# Mutating a minibinder against the DsbD N-terminal domain

The target was a DsbD N-terminal domain-containing thiol:disulfide interchange protein from an Acidobacteriaceae bacterium, and the binder was a 63-residue miniprotein.

Target sequence: MLLYAVCLTCLPCWCLAQQNKLVVNPPDPITVKRGAAATQVLKVTVLPGFHVNSDKPKAEYVIPLRLTWSDGPVEVKSVVFPKPEEIKVGPDLLTVFTGSFEIRTDLKAADNAAAGSATLNGKLRYQACSNDMCFRPASIDIHVPVVIE

Starting binder sequence: MYEYEIDEKDIDYDKAMELVKEIGGILRLHKINEDDYKVILWVKSEEELEKLLKELGVKYVKQ

Predicted structure:
Amino acid sequence: MLLYAVCLTCLPCWCLAQQNKLVVNPPDPITVKRGAAATQVLKVTVLPGFHVNSDKPKAEYVIPLRLTWSDGPVEVKSVVFPKPEEIKVGPDLLTVFTGSFEIRTDLKAADNAAAGSATLNGKLRYQACSNDMCFRPASIDIHVPVVIE
Amino acid sequence: MYEYEIDEKDIDYDKAMELVKEIGGILRLHKINEDDYKVILWVKSEEELEKLLKELGVKYVKQ
Repeated sequence: MLLYAVCLTCLPCWCLAQQNKLVVNPPDPITVKRGAAATQVLKVTVLPGFHVNSDKPKAEYVIPLRLTWSDGPVEVKSVVFPKPEEIKVGPDLLTVFTGSFEIRTDLKAADNAAAGSATLNGKLRYQACSNDMCFRPASIDIHVPVVIE
Repeated sequence: MYEYEIDEKDIDYDKAMELVKEIGGILRLHKINEDDYKVILWVKSEEELEKLLKELGVKYVKQ
């Protein structure tokens, strides 16, 4: 009787209920001319009742919001986060994001970049918490259509 | 107020969250390095801390 394998696969239903305290809108395609710059805007929403740690926390032990772009069709010049809020949890003063905000990435296409369609791939790593509970860090894959002219 | 640190890999994290919520405590996760974390429990009494750790199967060692 192999009932153990079937029961184990059915148990993940409760794990699915804990997903996604942070939602990223599908990125708009961007068009950039060779040798020119462009700004990618990522629209992010933290679900009500939660916050995420900011990109530059005050203490090294805090798990930051981090957007990492893979090597791709354009050079990433900078990633700019908004001004965070300060909140207090027990004795700790934290910097966080709540609600809806934007992460802005400055890009540049090389003078000799190949023209055409491509994808800029990234990963957004975050830790969401309620007022009393922090969840394990999670990641969202980001795929940005890019047209180089 | 009692703060207790446990390596994240040494406890059942989901169970810890449930138990801490039941007693009105706080559970935080601190980064040691990119792949190592500490769970920080923050509860109002040592009695609650001892009971919580017993239910998690963690030996209480005063810190």

The site centred on two target loop segments, Glu60 to Pro64 and Asn131 to Pro137, along with the strand residues Arg66, Val89, Arg125 and Gln127. The binder's second strand made backbone hydrogen bonds to both segments, while its first helix lay against the target's Met133, Phe135 and Arg136.

All structures and outcomes here were computed by structure prediction, and none was measured. Each round was compared with the baseline, the best design up to that point.

## 1. Ile26Phe

Predicted affinity fell sharply with Ile26Phe. In the baseline, Ile26 sat on the binder's second strand and rested against the target's Asp132. The mutant could not be placed reliably on the target, so its contacts are unknown, but an aromatic ring may have been too bulky here.

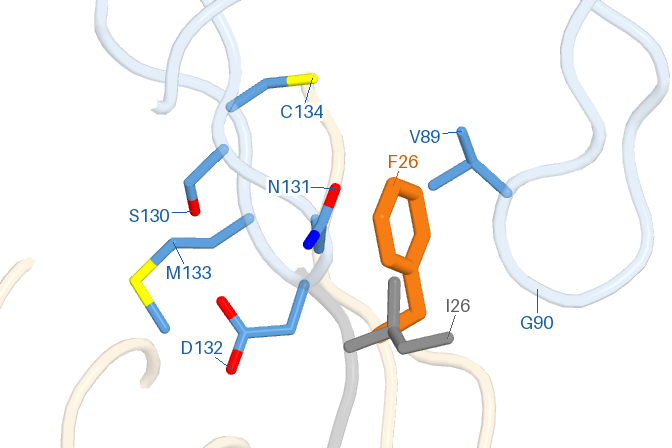
Ile26Phe near the target's Asn131, Asp132 and Met133, with the old side chain in gray, the new one in orange and target residues in blue. Dashes in these pictures mark polar contacts in a single prediction; the text goes by what most predictions agree on, which may be fewer bonds.

## 2. Arg28Glu

Arg28Glu ranked far lower than the baseline. The arginine, also on the second strand, had packed against the target's Cys134, and with glutamate the binding mode became uncertain. Shortening the side chain and reversing its charge, close to a loop carrying the target's acidic Asp132, could both have contributed.

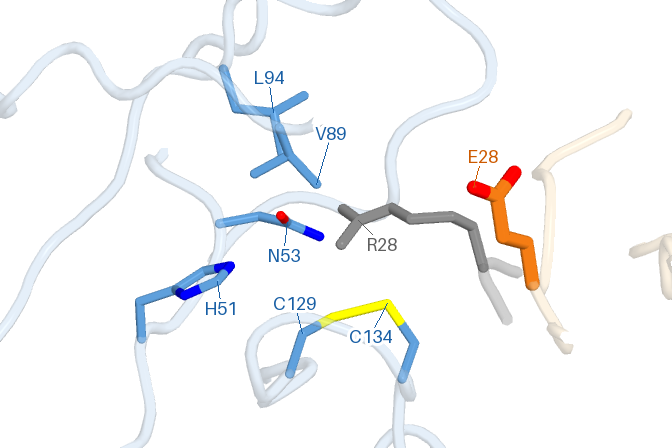
Arg28Glu with the target's Val89, Leu94, Cys129 and Cys134.

## 3. Ile26Ser

Ile26Ser was predicted to impair binding. Serine still touched the target's Asp132, but the binder's Tyr37 lost its packing against the target's Pro137. Serine is small and favors strands less than isoleucine does, so it may have supported the binder's sheet less well.

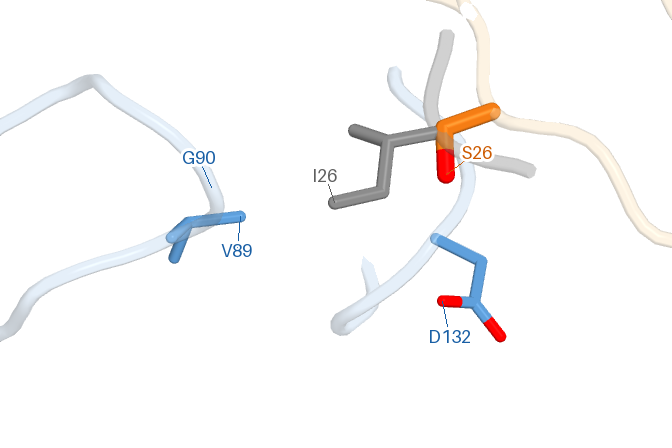
Ile26Ser with the target's Val89, Gly90 and Asp132.

## 4. Tyr13His

With Tyr13His, on the binder's first helix, predicted affinity rose. Like tyrosine, histidine hydrogen-bonded to the backbone of the target's Cys134 and packed on Phe135 and Arg136.

The differences lay elsewhere. The binder's Leu29 reached the target's Gln127, its Lys31 met Ile63, and its Glu34 gained a hydrogen bond involving the backbone with Arg125, although its Leu27 stopped packing on Met133. The smaller ring perhaps let the binder settle more snugly. His13 joined the baseline.

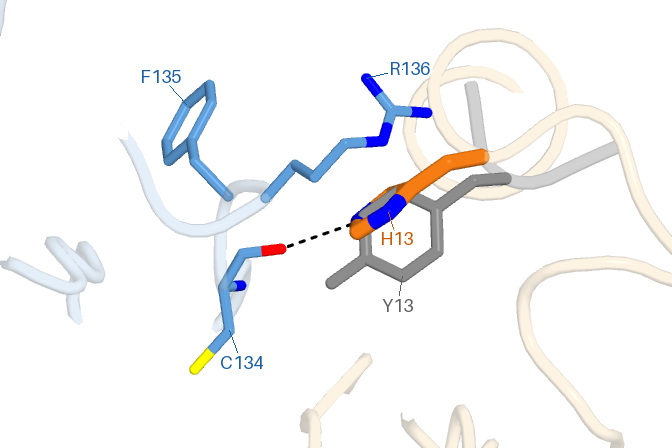
Tyr13His beside the target's Cys134, Phe135 and Arg136.

## 5. Leu29Thr

Leu29Thr ranked higher and was carried forward. On the binder's second strand, leucine had packed against the target's Ile63, Gln127 and Pro137, whereas threonine hydrogen-bonded to Gln127. Threonine suits strands, and its hydroxyl is a natural partner for a glutamine amide, which may explain the gain.

Other polar contacts shifted too. The binder's Asp14 replaced its Glu8 in a salt bridge with the target's Arg136, and the target's Arg125 lost a salt bridge to the binder's Glu34 and a hydrogen bond to its Tyr37.

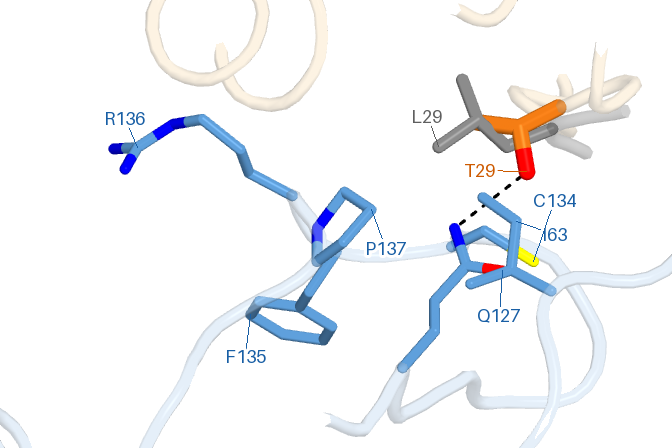
Leu29Thr among the target's Ile63, Gln127 and Pro137.

## 6. Lys21Asp/Leu27Lys/Arg28Asp

Lys21Asp/Leu27Lys/Arg28Asp was predicted to impair binding severely, and no dependable complex emerged. The binder's Lys21 had only grazed the target's Met133, but its Leu27 had paired with the backbone of Asp132 and Cys134, and its Arg28 had packed on Cys134 and hydrogen-bonded to the backbone of Asn131. An acid at position 28 recalled round 2, though the three effects could not be separated.

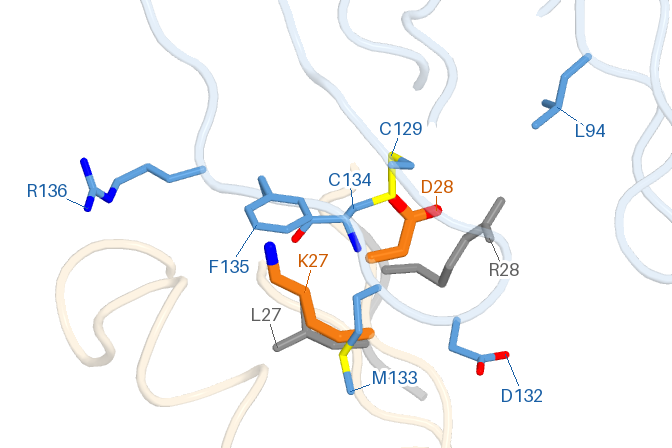
Arg28Asp and Leu27Lys, overlaid on the earlier design's pose, with the target's Asp132 to Arg136.

## 7. Met17Lys

Met17Lys caused a steep fall in predicted affinity. From the binder's first helix, methionine had covered the target's Met133, Cys134 and Phe135. The lysine variant had no well-defined position on the target, plausibly because a charge is costly to bury against such a nonpolar patch.

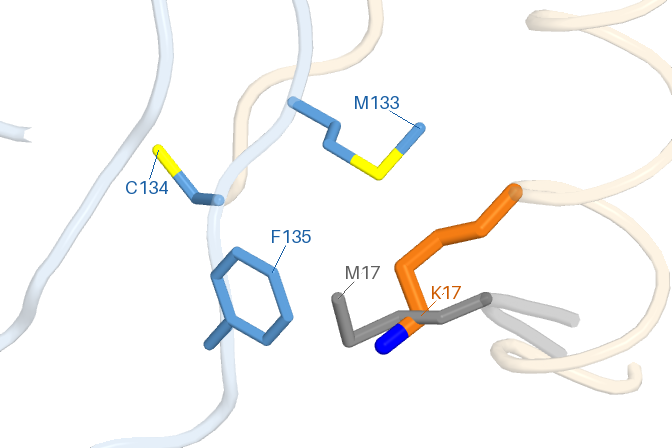
Met17Lys facing the target's Met133, Cys134 and Phe135.

## 8. Val20Trp

Val20Trp ranked far lower. Valine, one helical turn beyond the binder's Met17, had packed on the target's Met133. Tryptophan kept that contact, packed on Asp132 and hydrogen-bonded to its backbone. The binder's Leu27 and Trp42 also gained packing, on the target's Met133 and Pro91 respectively.

The contacts did not explain the loss, although the large ring may have strained the binder. A more extensive interface was not necessarily a better one.

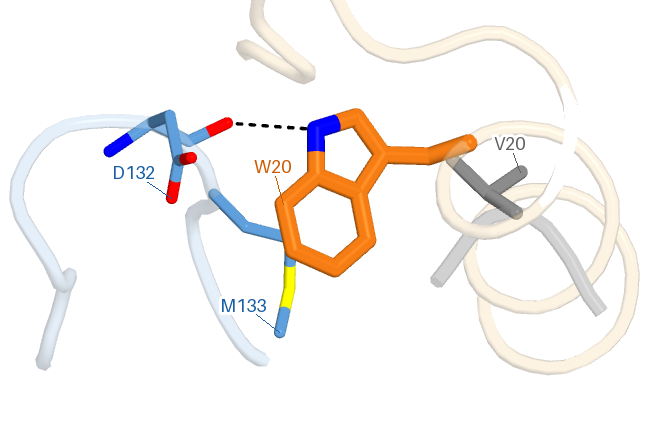
Val20Trp beside the target's Asp132 and Met133.

## 9. Gly25Ile/Arg28Ile/Thr29Trp

Predicted affinity dropped heavily with Gly25Ile/Arg28Ile/Thr29Trp, and the docking became unreliable. The binder's Gly25 had sat in a loop, just brushing the target's Asp132 and Met133, while its Arg28 and Thr29 had hydrogen-bonded to the Asn131 backbone and to Gln127. Losing a flexible glycine, removing those polar groups or adding bulk could each have been responsible.

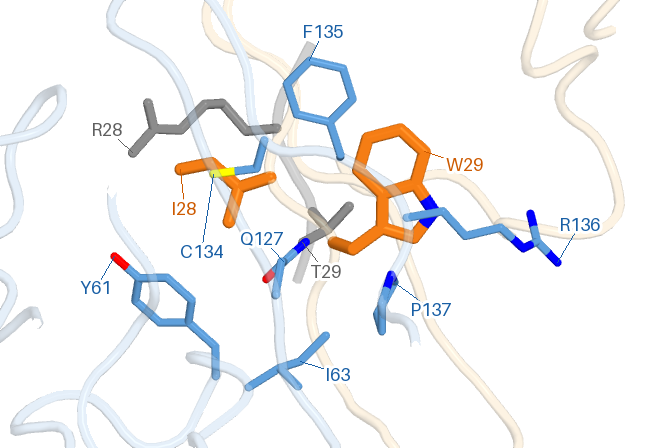
Thr29Trp and Arg28Ile with the target's Ile63, Gln127, Cys134 and Pro137.

## 10. Ile6Val

Ile6Val was predicted to improve binding and entered the baseline. Neither side chain at this position on the binder's first strand made lasting contact with the target. The binder's Arg28 did gain a hydrogen bond to the backbone of the target's Asp132. Any benefit was presumably indirect, perhaps through a small adjustment within the fold.

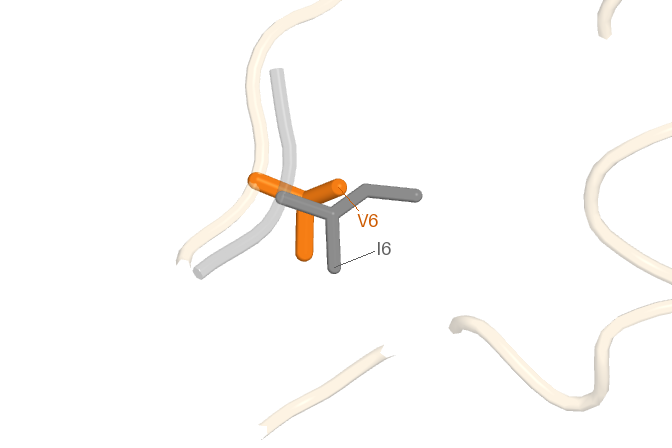
Ile6Val, with no target residue near enough to be drawn.

## 11. His30Phe

His30Phe ranked far below the baseline. Histidine, on the binder's second strand, had packed against the target's Tyr61. Phenylalanine might seem an equally good partner for a tyrosine, yet the mutant gave no trustworthy complex. The smaller size or the polarity of histidine may have mattered.

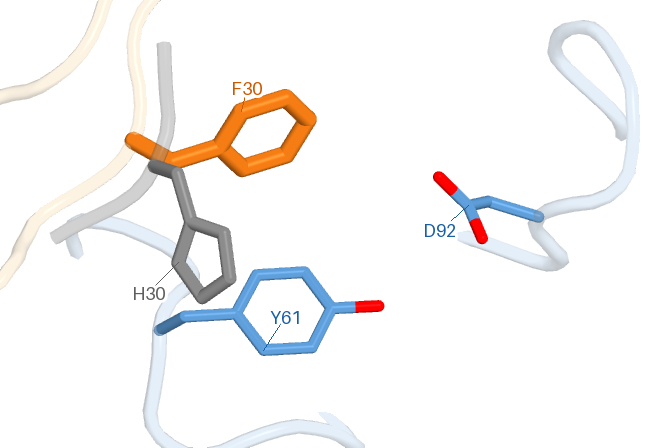
His30Phe with the target's Tyr61 and Asp92.

## 12. Met17Val/Leu19Lys/Glu34Asp

Predicted affinity rose with Met17Val/Leu19Lys/Glu34Asp, and all three mutations were kept. Val17 still packed on the target's Met133 and Phe135, though no longer on Cys134. Position 19, on the same binder helix, had no stable target contact before or after. In a binder loop, the shorter Asp34 gave up the salt bridge to the target's Arg66 but retained the backbone hydrogen bond with Arg125.

The binder's His13 also gained a hydrogen bond to the backbone of the target's Arg136. No single mutation could be credited with the improvement.

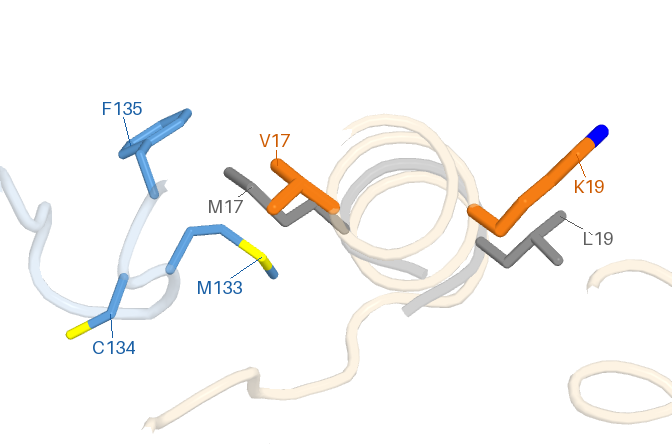
Met17Val and Leu19Lys with the target's Met133, Cys134 and Phe135.

## 13. His13Ile/Leu27Phe/Lys31Gln

His13Ile/Leu27Phe/Lys31Gln was predicted to impair binding greatly, leaving the placement of the binder unresolved. Its His13 had hydrogen-bonded to the backbone of the target's Cys134 and Arg136, which an isoleucine side chain cannot do. Its Leu27 had paired with the Asp132 and Cys134 backbone, and its Lys31 with that of Tyr61. With three anchoring positions changed together, the cause remained open.

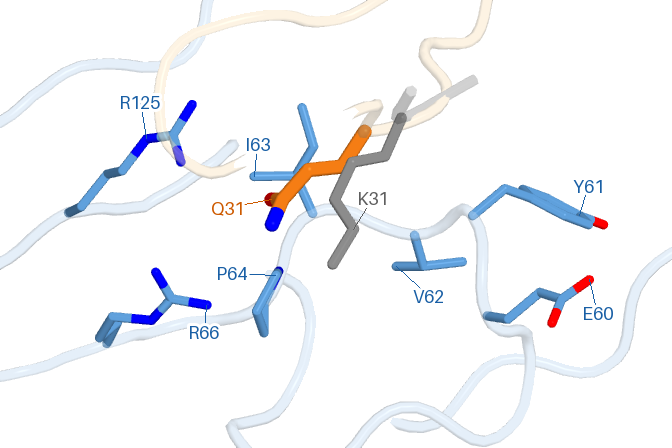
Lys31Gln beside the target's Glu60 to Pro64.

## 14. Leu27Lys

On its own, Leu27Lys lowered predicted affinity. Lysine preserved the backbone pairing with the target's Asp132 and Cys134 and added a hydrogen bond to the Cys134 backbone. However, the binder's His13 lost its hydrogen bonds to the target's Cys134 and Arg136 and its packing on Phe135. The lysine may have competed with histidine for the same stretch of backbone.

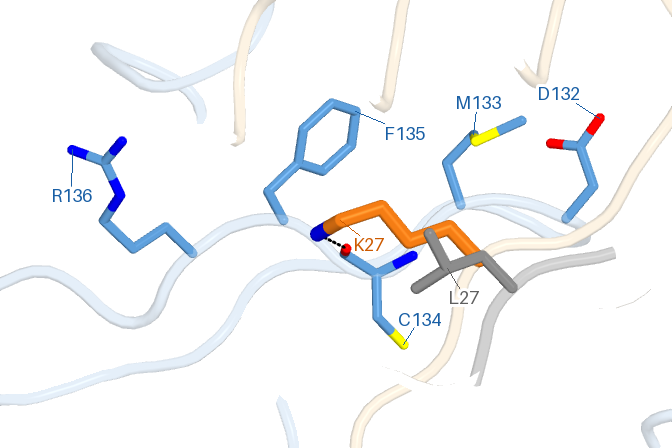
Leu27Lys alongside the target's Asp132 to Arg136.

## 15. Val17Gln

Val17Gln ranked lower than the baseline. Glutamine packed on the target's Met133 and Phe135 just as valine had, so the contacts alone did not account for the result. Together with the lysine in round 7, it suggested that polar groups are poorly accommodated against this patch.

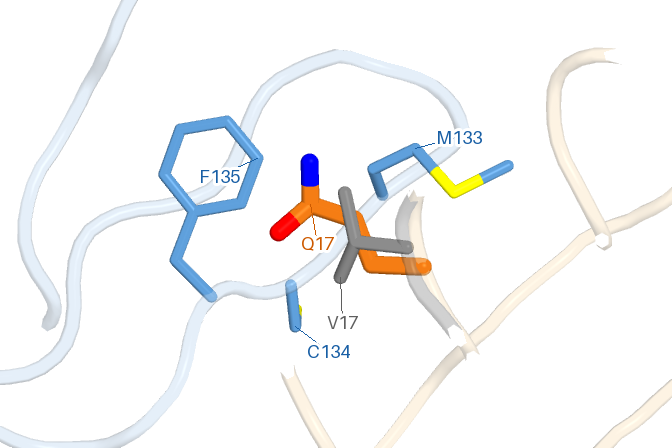
Val17Gln facing the target's Met133, Cys134 and Phe135.

## 16. Lys31Leu

Predicted affinity was essentially unchanged by Lys31Leu, and the baseline kept lysine. Both residues, on the binder's second strand, paired with the backbone of the target's Tyr61 and packed on Tyr61 and Ile63. The position appeared to contribute through its backbone and the hydrocarbon part of its side chain, with little need for a charge.

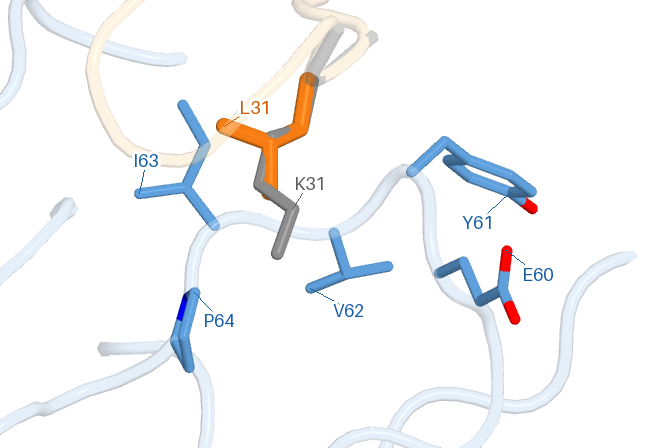
Lys31Leu with the target's Tyr61, Val62 and Ile63.

## 17. Ile26Thr

Ile26Thr ranked about level with the baseline and was not adopted. By then the binder's Ile26 only skimmed the target's Asp132 and Met133, and threonine packed on Asp132. Threonine shares the β-branched shape of isoleucine, which serine and phenylalanine lack. Shape may therefore have mattered more than polarity, although those two were tried on an earlier baseline.

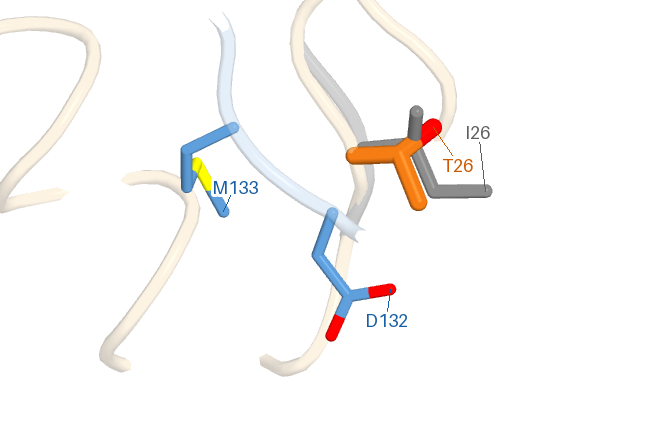
Ile26Thr beside the target's Asp132 and Met133.

## 18. Val17Phe

Val17Phe was predicted neither to improve nor to impair binding appreciably, so valine stayed. Phenylalanine packed on the target's Cys134 as well as Met133 and Phe135, and the binder's Leu27 regained contact with Met133. Position 17 thus seemed to accept nonpolar side chains of quite different sizes, without rewarding extra bulk.

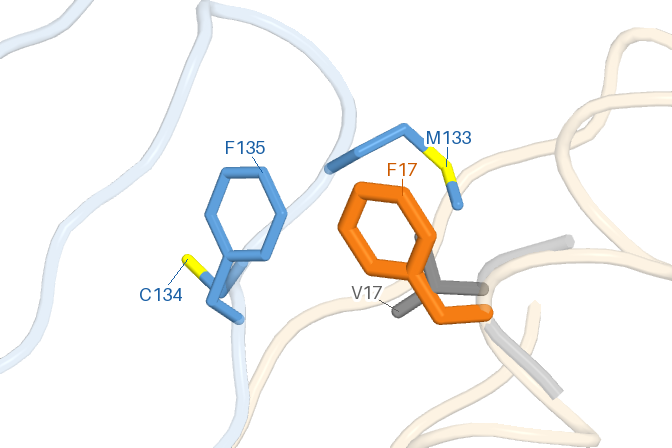
Val17Phe against the target's Met133, Cys134 and Phe135.

## What the target wants from a binder

The best design was the baseline reached in round 12, carrying Ile6Val/Tyr13His/Met17Val/Leu19Lys/Leu29Thr/Glu34Asp. It ranked far higher than the starting binder, and its interface was predicted with confidence.

Final binder sequence: MYEYEVDEKDIDHDKAVEKVKEIGGILRTHKINDDDYKVILWVKSEEELEKLLKELGVKYVKQ

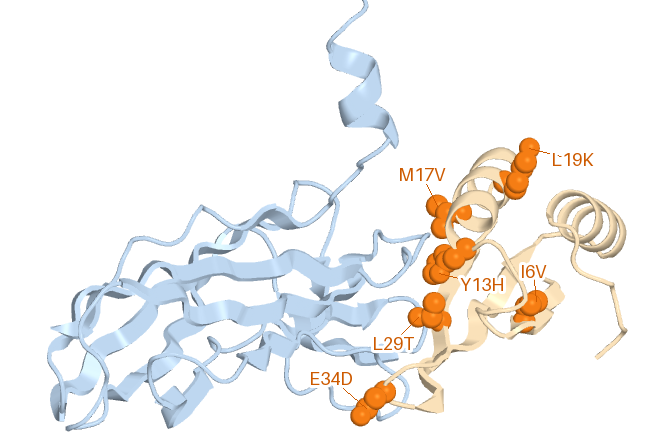
The final complex, with the target in pale blue, the binder in pale orange and side chains that differ from the start as orange spheres.

The predictions favored a binder strand that pairs with the backbone of both target loops, through position 27 to Asp132 and Cys134 and through position 31 to Tyr61. Leucine was preferred to lysine at 27, while either served at 31. Between them, the favored binder residues were Arg28 against the target's Asn131 and Cys134, Thr29 hydrogen-bonding to Gln127, and His30 against Tyr61. Position 26 did best with a β-branched residue. Beyond this strand, the binder's Asp34 met the target's Arg125, and its Tyr37 covered Ile63 and Pro137.

On the binder's helix, the predictions favored histidine at 13 to hydrogen-bond with the target's backbone, with Asp14 nearby to pair with the target's Arg136. The target's Met133 and Phe135 called for a nonpolar side chain at binder position 17, with a compact valine at 20 also resting on Met133.

The predictions argued against polar or charged residues at binder position 17, an acid at 28, serine at 26, tryptophan at 20, and phenylalanine at 26 or 30. Added contacts were no guarantee of higher predicted affinity, least of all when they came at the expense of those made by the binder's His13.